# Editing a minibinder against a bacterial cupin

The binder covers a stretch of strands and loops on a bacterial Cupin 2 conserved barrel domain protein. Two of its helices lie against a segment near the target's N-terminus, while its tail reaches among the barrel's aromatic and polar side chains.

Target sequence: MKKHNVFDIDGMEMPAGRRTRVMIGSNGAIDGEYFCQGYVVIYPDGSIPMHEHETVETYTILKGSGRMTVDGEVSEVREGDFVYIDSHKEHELVNTGDEDLHMMFVYAPKMVVAHWAEEQAGRV

Starting binder, 87 residues: GAAAVLEALLNLNLTDEEFRAVFAQMTDEQADEFGRAVQDRMSQVARETEQAGRKRPNKKDRKLLKKLMRLLQLVIAEHGLEGFVID

In silico complex, binder last:
């Protein structure tokens, strides 16, 4: 059994106002097969900027609320919502609330995704 | 080492093209090590923010994070690196 607690992991501070913790997968706390899974805290006015990738992904909202965009379709999201993001669909999650937004992501297959270039520009 | 190279580049005001020229001189292994050093530095910001009792990074750290992400993006693009997971 391989086990790690989110609160024992430093995570990576991200320029768009969030802290990302990769728990399972490449460079994660647990090196697993088939998928990657992690935990994100998005600060008020922070975001996961608009991006896309080949991997299929889900976002699960664990606490807080925000605005989710998938291929131009916009929806408010709240605690308990699951969002399924098909391969290559552009997506963004913005914390529109006054409290931290807690989100768990899963994507498969286990691979590197290329959206970092868009975040470097500060526009995603 | 990779950490020393990172600190040197953080102190330079190069264009994207100039940074990519530096990364083009690296082997794939050196570039991978550099990318990991960038991520370790981003983790250091997270740790320092927590240790200072702050809920989020200060203005200086936010500027540093933007440059760290820029360097990471450029080295990944130059070498087609894998294994750098993001949300």
């Amino acid at each position: 059994m391989k086990k790690h607690n989110v609160f024992d992991i430093d995570g990576m501070e991200m320029p768009a106002g969030r802290r990302t913790r990769v728990m399972i997968g490449s460079n994660g706390a647990i090196d697993g097969e088939y998928f990657c899974q992690g935990y994100v805290v998005i600060y008020p006015d922070g975001s996961i900027p608009m991006h896309e990738h080949e991997t299929v992904e889900t976002y699960t909202i664990l606490k807080g609320s925000g605005r989710m965009t998938v291929d131009g379709e916009v929806s408010e999201v709240r605690e308990g919502d699951f969002v399924y993001i098909d391969s290559h669909k552009e997506h963004e999650l913005v914390n529109t609330g006054d409290e931290d937004l807690h989100m768990m992501f899963v994507y498969a297959p286990k691979m590197v995704v290329a959206h970092w270039a868009e975040e470097q520009a500060g526009r995603v | 080492g990779a950490a020393a190279v990172l600190e040197a580049l953080l102190n330079l005001n190069l264009t994207d093209e100039e940074f990519r020229a530096v990364f083009a001189q690296m082997t794939d292994e050196q570039a991978d090590e550099f990318g990991r050093a960038v991520q370790d530095r981003m983790s250091q910001v997270a740790r320092e923010t927590e240790q200072a009792g702050r809920k989020r990074p200060n203005k200086k750290d936010r500027k540093l994070l933007k440059k760290l992400m820029r360097l990471l993006q450029l080295v990944i693009a130059e070498h087609g690196l894998e294994g750098f997971v993001i949300d």

Every structure and binding outcome here comes from prediction, not measurement. Each step edits the parent, meaning the best design so far. Residues belong to the binder unless marked as the target's.

## Step 1: Q39Y and D87F

Which is predicted to bind more tightly, this variant or the parent?

Result: The parent, by far. Phe87 meets target Tyr59 and Tyr107 but gives up Asp87's salt bridge to target Arg18. In helix 3, Tyr39 keeps target Met12 and adds target Asn27. Either edit could be responsible.

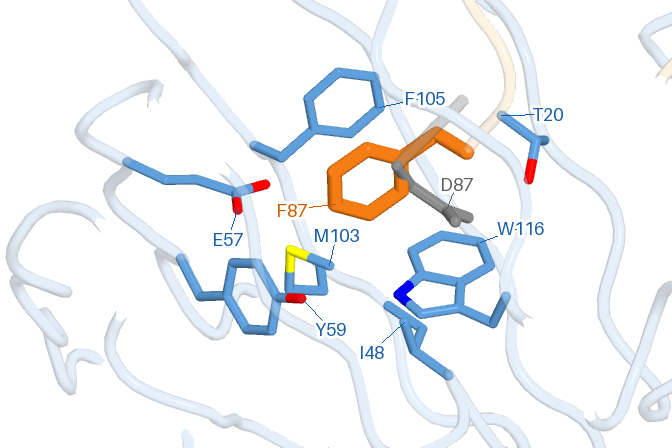
D87F near target Thr20, Tyr59 and Phe105, with the old side chain gray, the new one orange and target residues blue. These views use one predicted model apiece and draw its polar contacts as dashes; a bond that most other predictions lack is treated as absent in the text.

## Step 2: Q39T and A46K

Do these edits improve predicted binding?

Result: No, they make it far worse. Gln39 and Ala46 rested on target Met12 and Arg19, respectively, and the variant cannot be placed reliably. Lysine might repel that arginine, but its effect is not isolated.

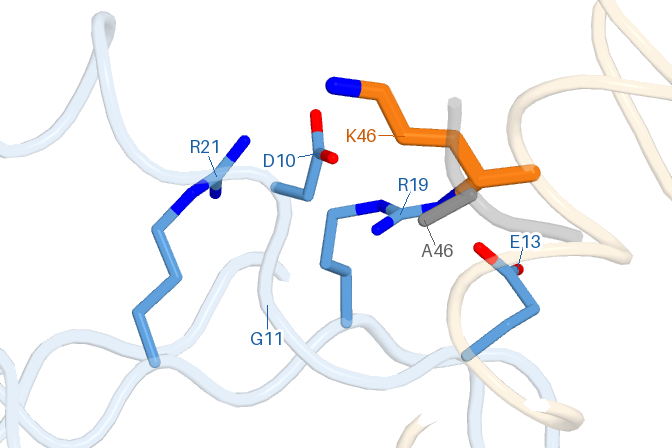
A46K near target Glu13 and Arg19.

## Step 3: L14M and D87I

Is modelled binding gained or reduced?

Result: Neither, so the parent stays. Loop position 14 makes no lasting contact either way. Ile87 loses the bridge to target Arg18 but lies against target Phe105 and Tyr107, suggesting that the bridge is dispensable.

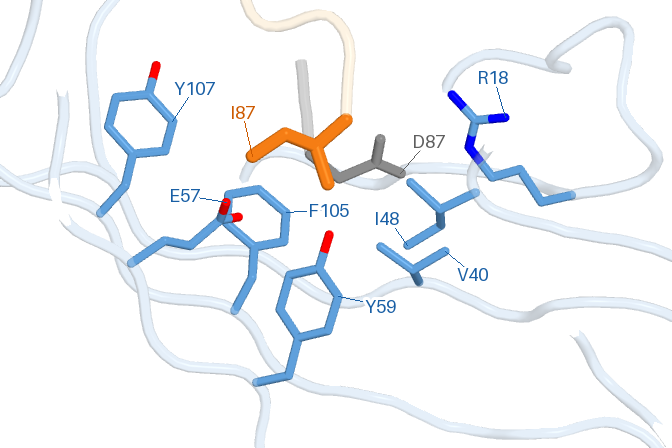
D87I near target Arg18, Phe105 and Tyr107.

## Step 4: A46R and R56W

Does this pair make the predicted association less stable?

Result: Yes, much less. Arg46 pairs with target Glu13 but brings positive charge beside target Arg19, where alanine sat uncharged. Loop residue Trp56 keeps target Tyr43 and spreads onto its neighbours. Repulsion is one plausible cause.

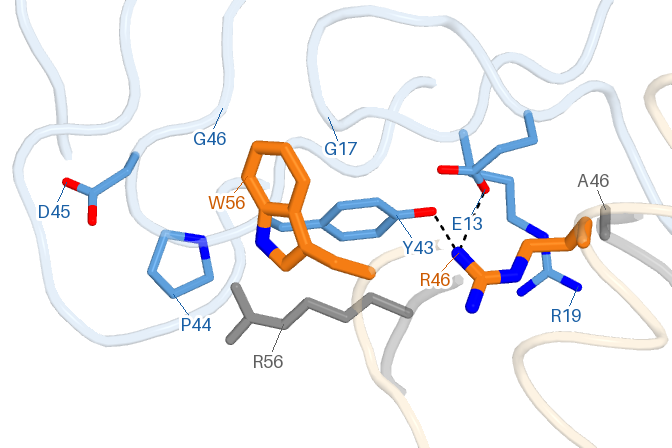
A46R and R56W near target Glu13, Arg19 and Tyr43.

## Step 5: L65P and R70K

Do these helix 4 edits tend to improve or spoil computed binding?

Result: They spoil it. Pro65 retains leucine's contacts with target Glu13 and Pro15, while Lys70 loses a glancing touch on target Gln120. Proline lacks a backbone hydrogen-bond donor and may disturb the helix.

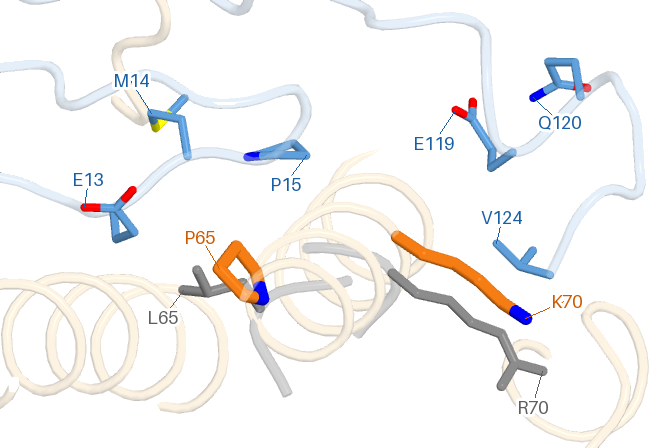
L65P and R70K near target Glu13, Pro15 and Gln120.

## Step 6: I86W and D87H

Is the prediction a stronger binder, a weaker binder or no change?

Result: No real change, and the parent stays. Trp86 keeps target Trp116 but leaves target His115. His87 hydrogen-bonds to target His51, His53 and Glu57, perhaps offsetting the lost salt bridge.

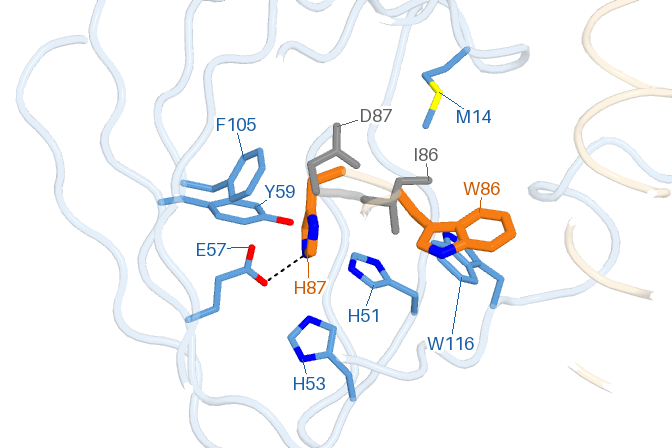
I86W and D87H near target His51, His53, Glu57 and Trp116.

## Step 7: Q73K and G83E

Compared with the parent, is this variant expected to bind more tightly?

Result: Yes, and it becomes the parent. The binder shifts, and position 73 in helix 4 leaves target Trp116, Ala117 and Gln120. In the tail, Glu83 leans on target Val113, replacing glycine's backbone hydrogen bond to target Asn27. Neither edit can be credited alone.

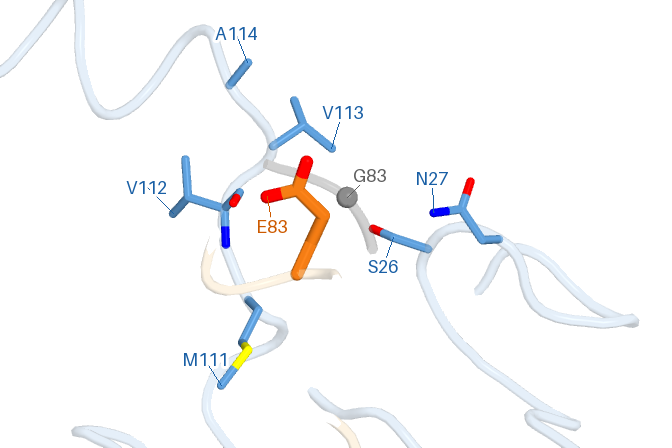
G83E near target Asn27 and Val113.

## Step 8: K55Q and L65K

Does this pair improve modelled binding?

Result: No, it is far worse, and no dependable complex emerges. Lys55 only grazed target Tyr43 and Asp100, whereas Leu65 lay against target Glu13 and Pro15. Losing that nonpolar packing may be the cost.

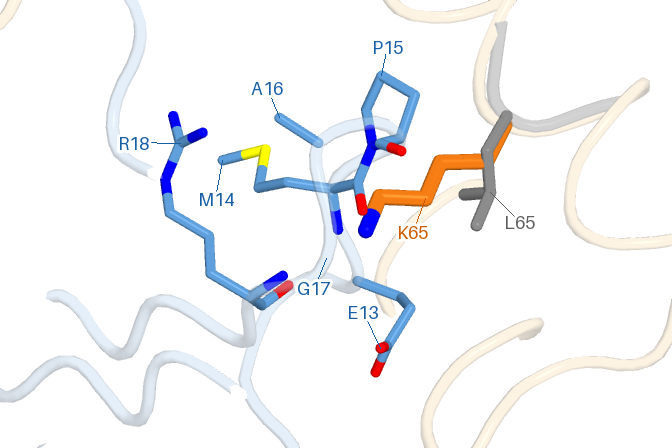
L65K, laid onto the parent's pose, near target Glu13 and Pro15.

## Step 9: T49S and M69L

Is predicted binding gained or reduced?

Result: Greatly reduced. Ser49, like threonine, just brushes target Arg19. Leu69 keeps methionine's contact with target Pro15 and adds target Met14. These contacts do not explain the drop.

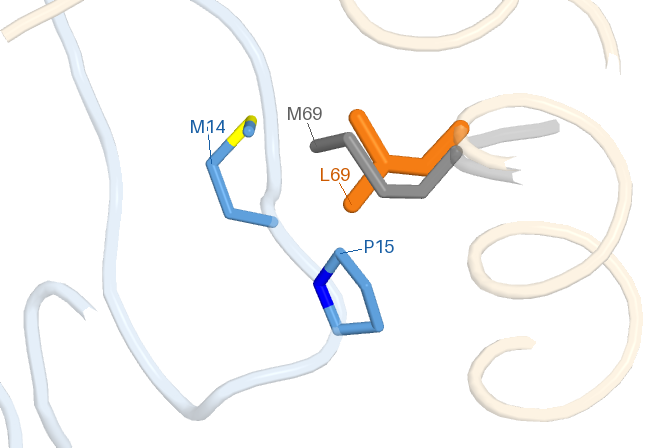
M69L near target Met14 and Pro15.

## Step 10: Q39V and E83H

Does the computed association become less stable?

Result: Yes. Val39 still touches target Met12, while position 83 moves from target Val113 to target Met111. The loss could come from either site.

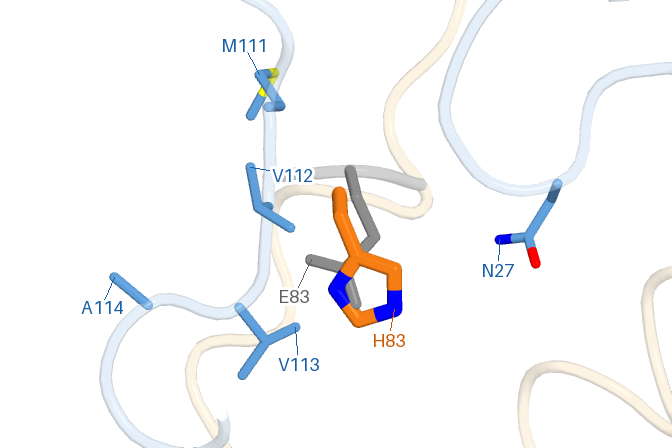
E83H near target Met111 and Val113.

## Step 11: P57R

Would you expect this loop edit to improve or spoil binding?

Result: It spoils predicted binding badly. Proline rested on target Glu13; arginine forms a salt bridge there and hydrogen-bonds to the backbone of target Met14 and Pro15. However, Arg56 leaves target Tyr43 for target Asp45. Proline's rigidity may matter more than the added bonds.

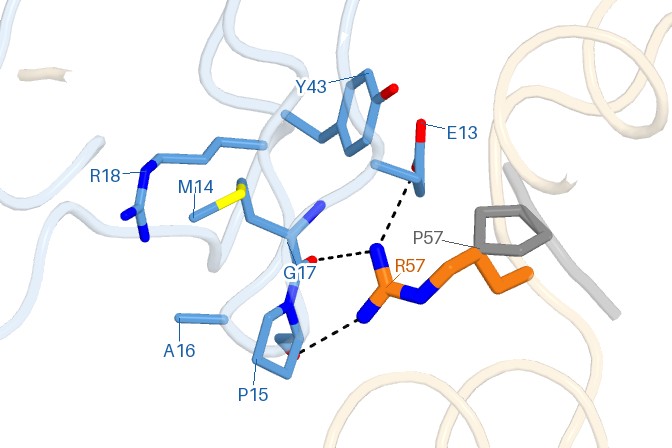
P57R near target Glu13, Pro15 and Tyr43.

## Step 12: Q39I

Where does this prediction belong: stronger, weaker or unchanged?

Result: Weaker. Both side chains touch target Met12, so contacts offer little explanation. Every variant replacing Gln39 has fared worse, suggesting that its flexible, polar side chain suits this helical site.

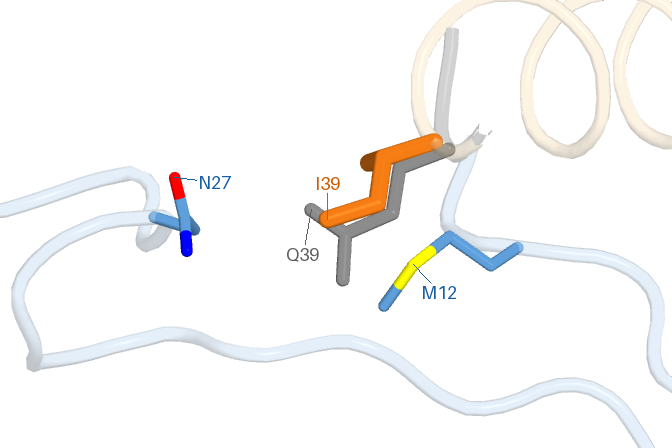
Q39I near target Met12 and Asn27.

## Step 13: M42R and K55M

Which has the tighter modelled binding, variant or parent?

Result: The parent, by a wide margin. In helix 3, Arg42 keeps methionine's contacts but puts a charge against nonpolar target Met12 and Met14, which may be costly. Met55 also loses lysine's faint contact with target Asp100.

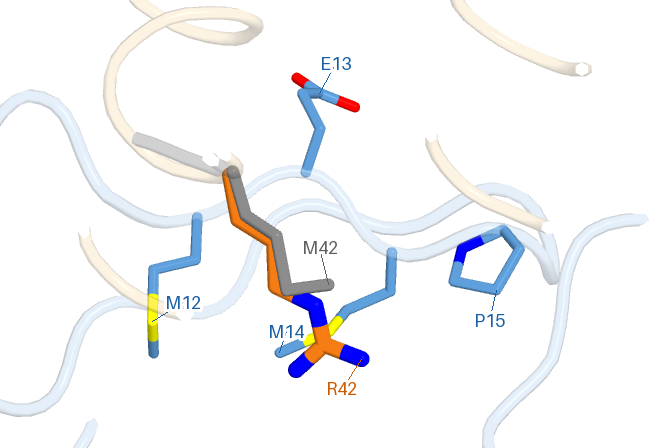
M42R near target Met12 and Met14.

## Step 14: D28F

Does D28F improve predicted binding?

Result: No, it is roughly neutral and is not kept. Phe28 in helix 3 reaches target Val113 and His115, where aspartate had no steady partner. Extra contact need not help.

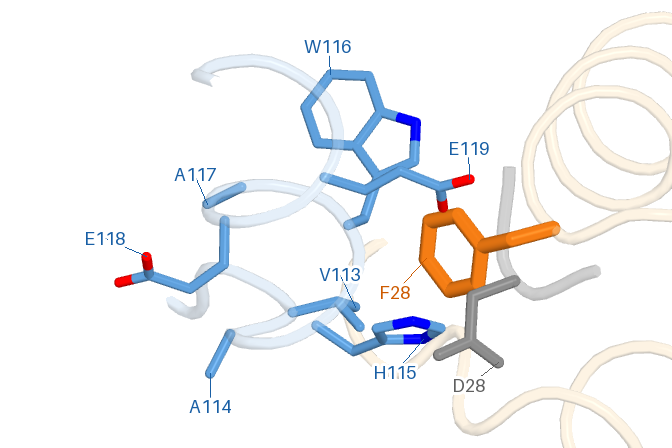
D28F near target Val113 and His115.

## Step 15: E82S and D87V

Is computed binding gained or reduced?

Result: Neither, so the parent stays. Position 82 remains on target Met111. The pose shifts and Asp87's salt bridge disappears, but Val85 and Val87 both meet target Phe105 and Tyr107, which may compensate.

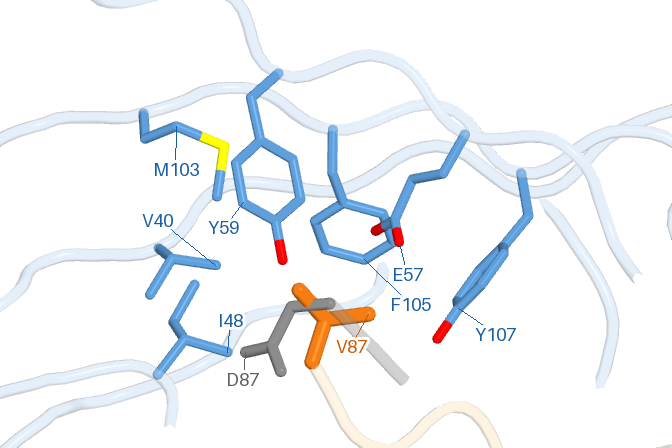
D87V near target Phe105 and Tyr107.

## Step 16: M42Q

Does M42Q make the predicted association less stable?

Result: No, it becomes more stable, and the edit is kept. Like methionine, Gln42 lies against target Met12 and Met14, with a backbone hydrogen bond to target Glu13. The contacts leave the gain unexplained; perhaps this site welcomes polarity without arginine's charge and length.

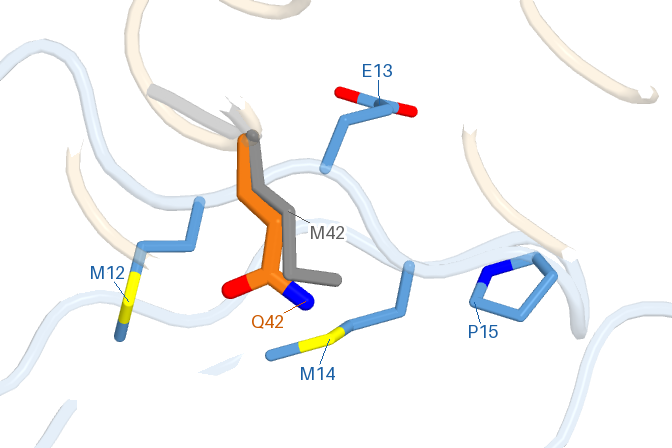
M42Q near target Met12, Glu13 and Met14.

## Step 17: K55R and R62Y

Does this pair tend to improve or spoil modelled binding?

Result: It improves it, giving a new parent. Arg55 preserves the salt bridge that Lys55 now makes with target Asp100. In helix 4, Tyr62 covers target Pro15 and Gly17, where arginine made no lasting contact. Aromatic rings sit well on proline and glycine, a plausible but unisolated reason for the gain.

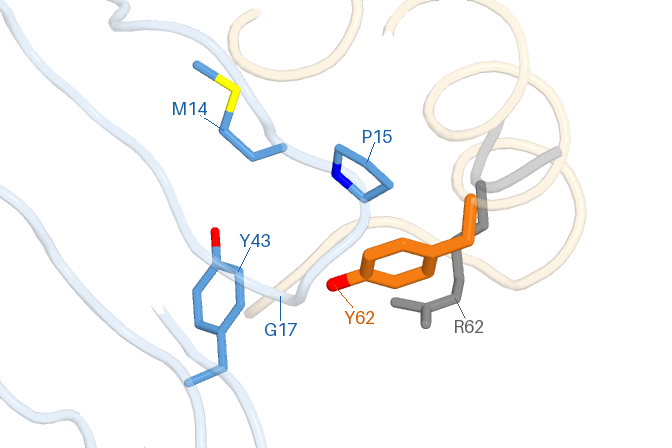
R62Y near target Pro15 and Gly17.

## Step 18: S43T and G80H

Is predicted binding stronger, weaker or unchanged?

Result: About unchanged, so neither edit is kept. Thr43 retains serine's hydrogen bond to the backbone of target Gly11 and gains packing on target Asp10 as Arg47 loses it. Loop position 80 only skims the target either way.

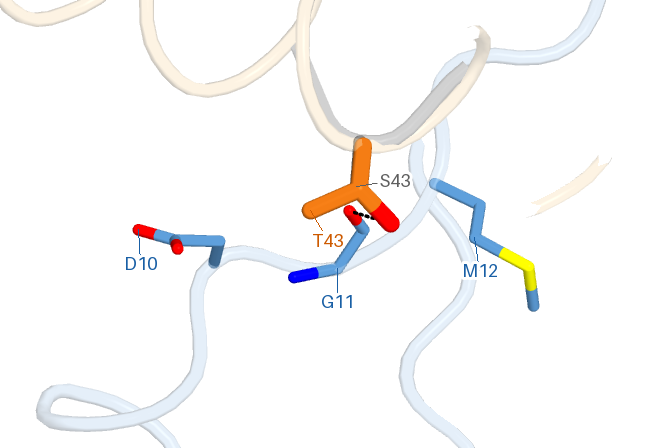
S43T near target Asp10 and Gly11.

## Step 19: V38I

Which is expected to bind more tightly, variant or parent?

Result: Neither; they look equivalent, and the parent stays. This helix 3 position has no steady target contact with either side chain.

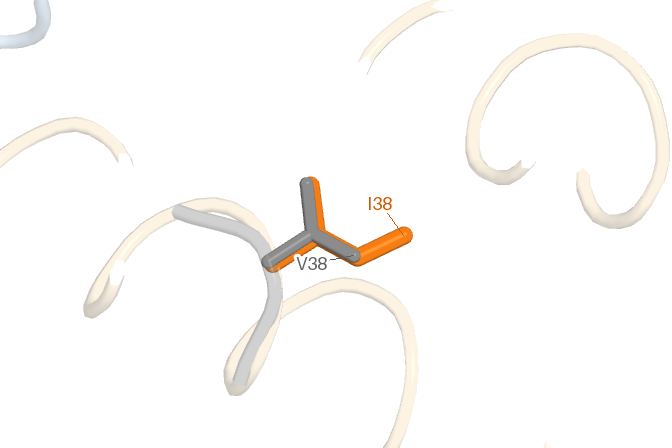
V38I, with no target residue close enough to draw.

## The final design

The best design comes from step 17 and carries M42Q, K55R, R62Y, Q73K and G83E. It is predicted to bind far better than the start, with a confidently modelled interface.

Final sequence: GAAAVLEALLNLNLTDEEFRAVFAQMTDEQADEFGRAVQDRQSQVARETEQAGRRRPNKKDYKLLKKLMRLLKLVIAEHGLEEFVID

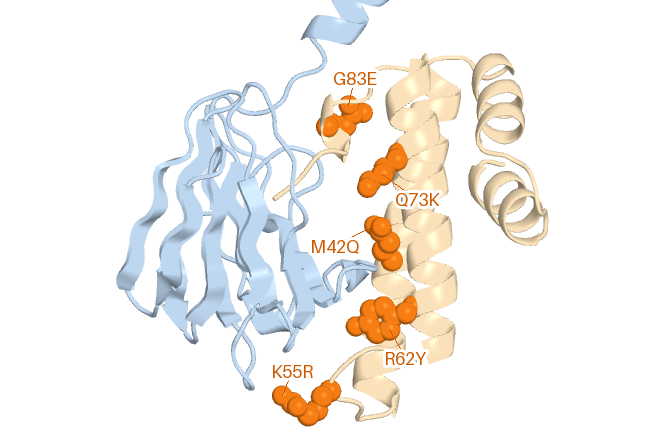
The final complex, with the target pale blue, the binder pale orange and the changed side chains as orange spheres.

## What this target wants

The predictions favor close coverage of the target from Asp10 to Arg19. In binder helix 3, they prefer glutamine at 39 and 42, against target Met12 and, for 42, target Met14. Serine or threonine serves at 43, and small Ala46 sits beside target Arg19. Arg47 and Glu50, never edited, pair with target Asp10 and Arg19.

Further along, the favored design has a positive side chain at 55 for target Asp100, rigid Pro57, and aromatic Tyr62 with nonpolar Leu65 and Met69 around target Pro15. Lys73 and Glu83 help as a pair, although neither holds a steady contact in the final model. The tail's Ile86 and Asp87 engage the barrel, and variants with isoleucine, valine or histidine at 87 fare about as well as their parents.

The predictions most directly disfavor Ile39 and Arg57. Positive charge at 42, 46 or 65, Pro65, Leu69 and Phe87 also deserve caution, though each was tried only alongside another edit.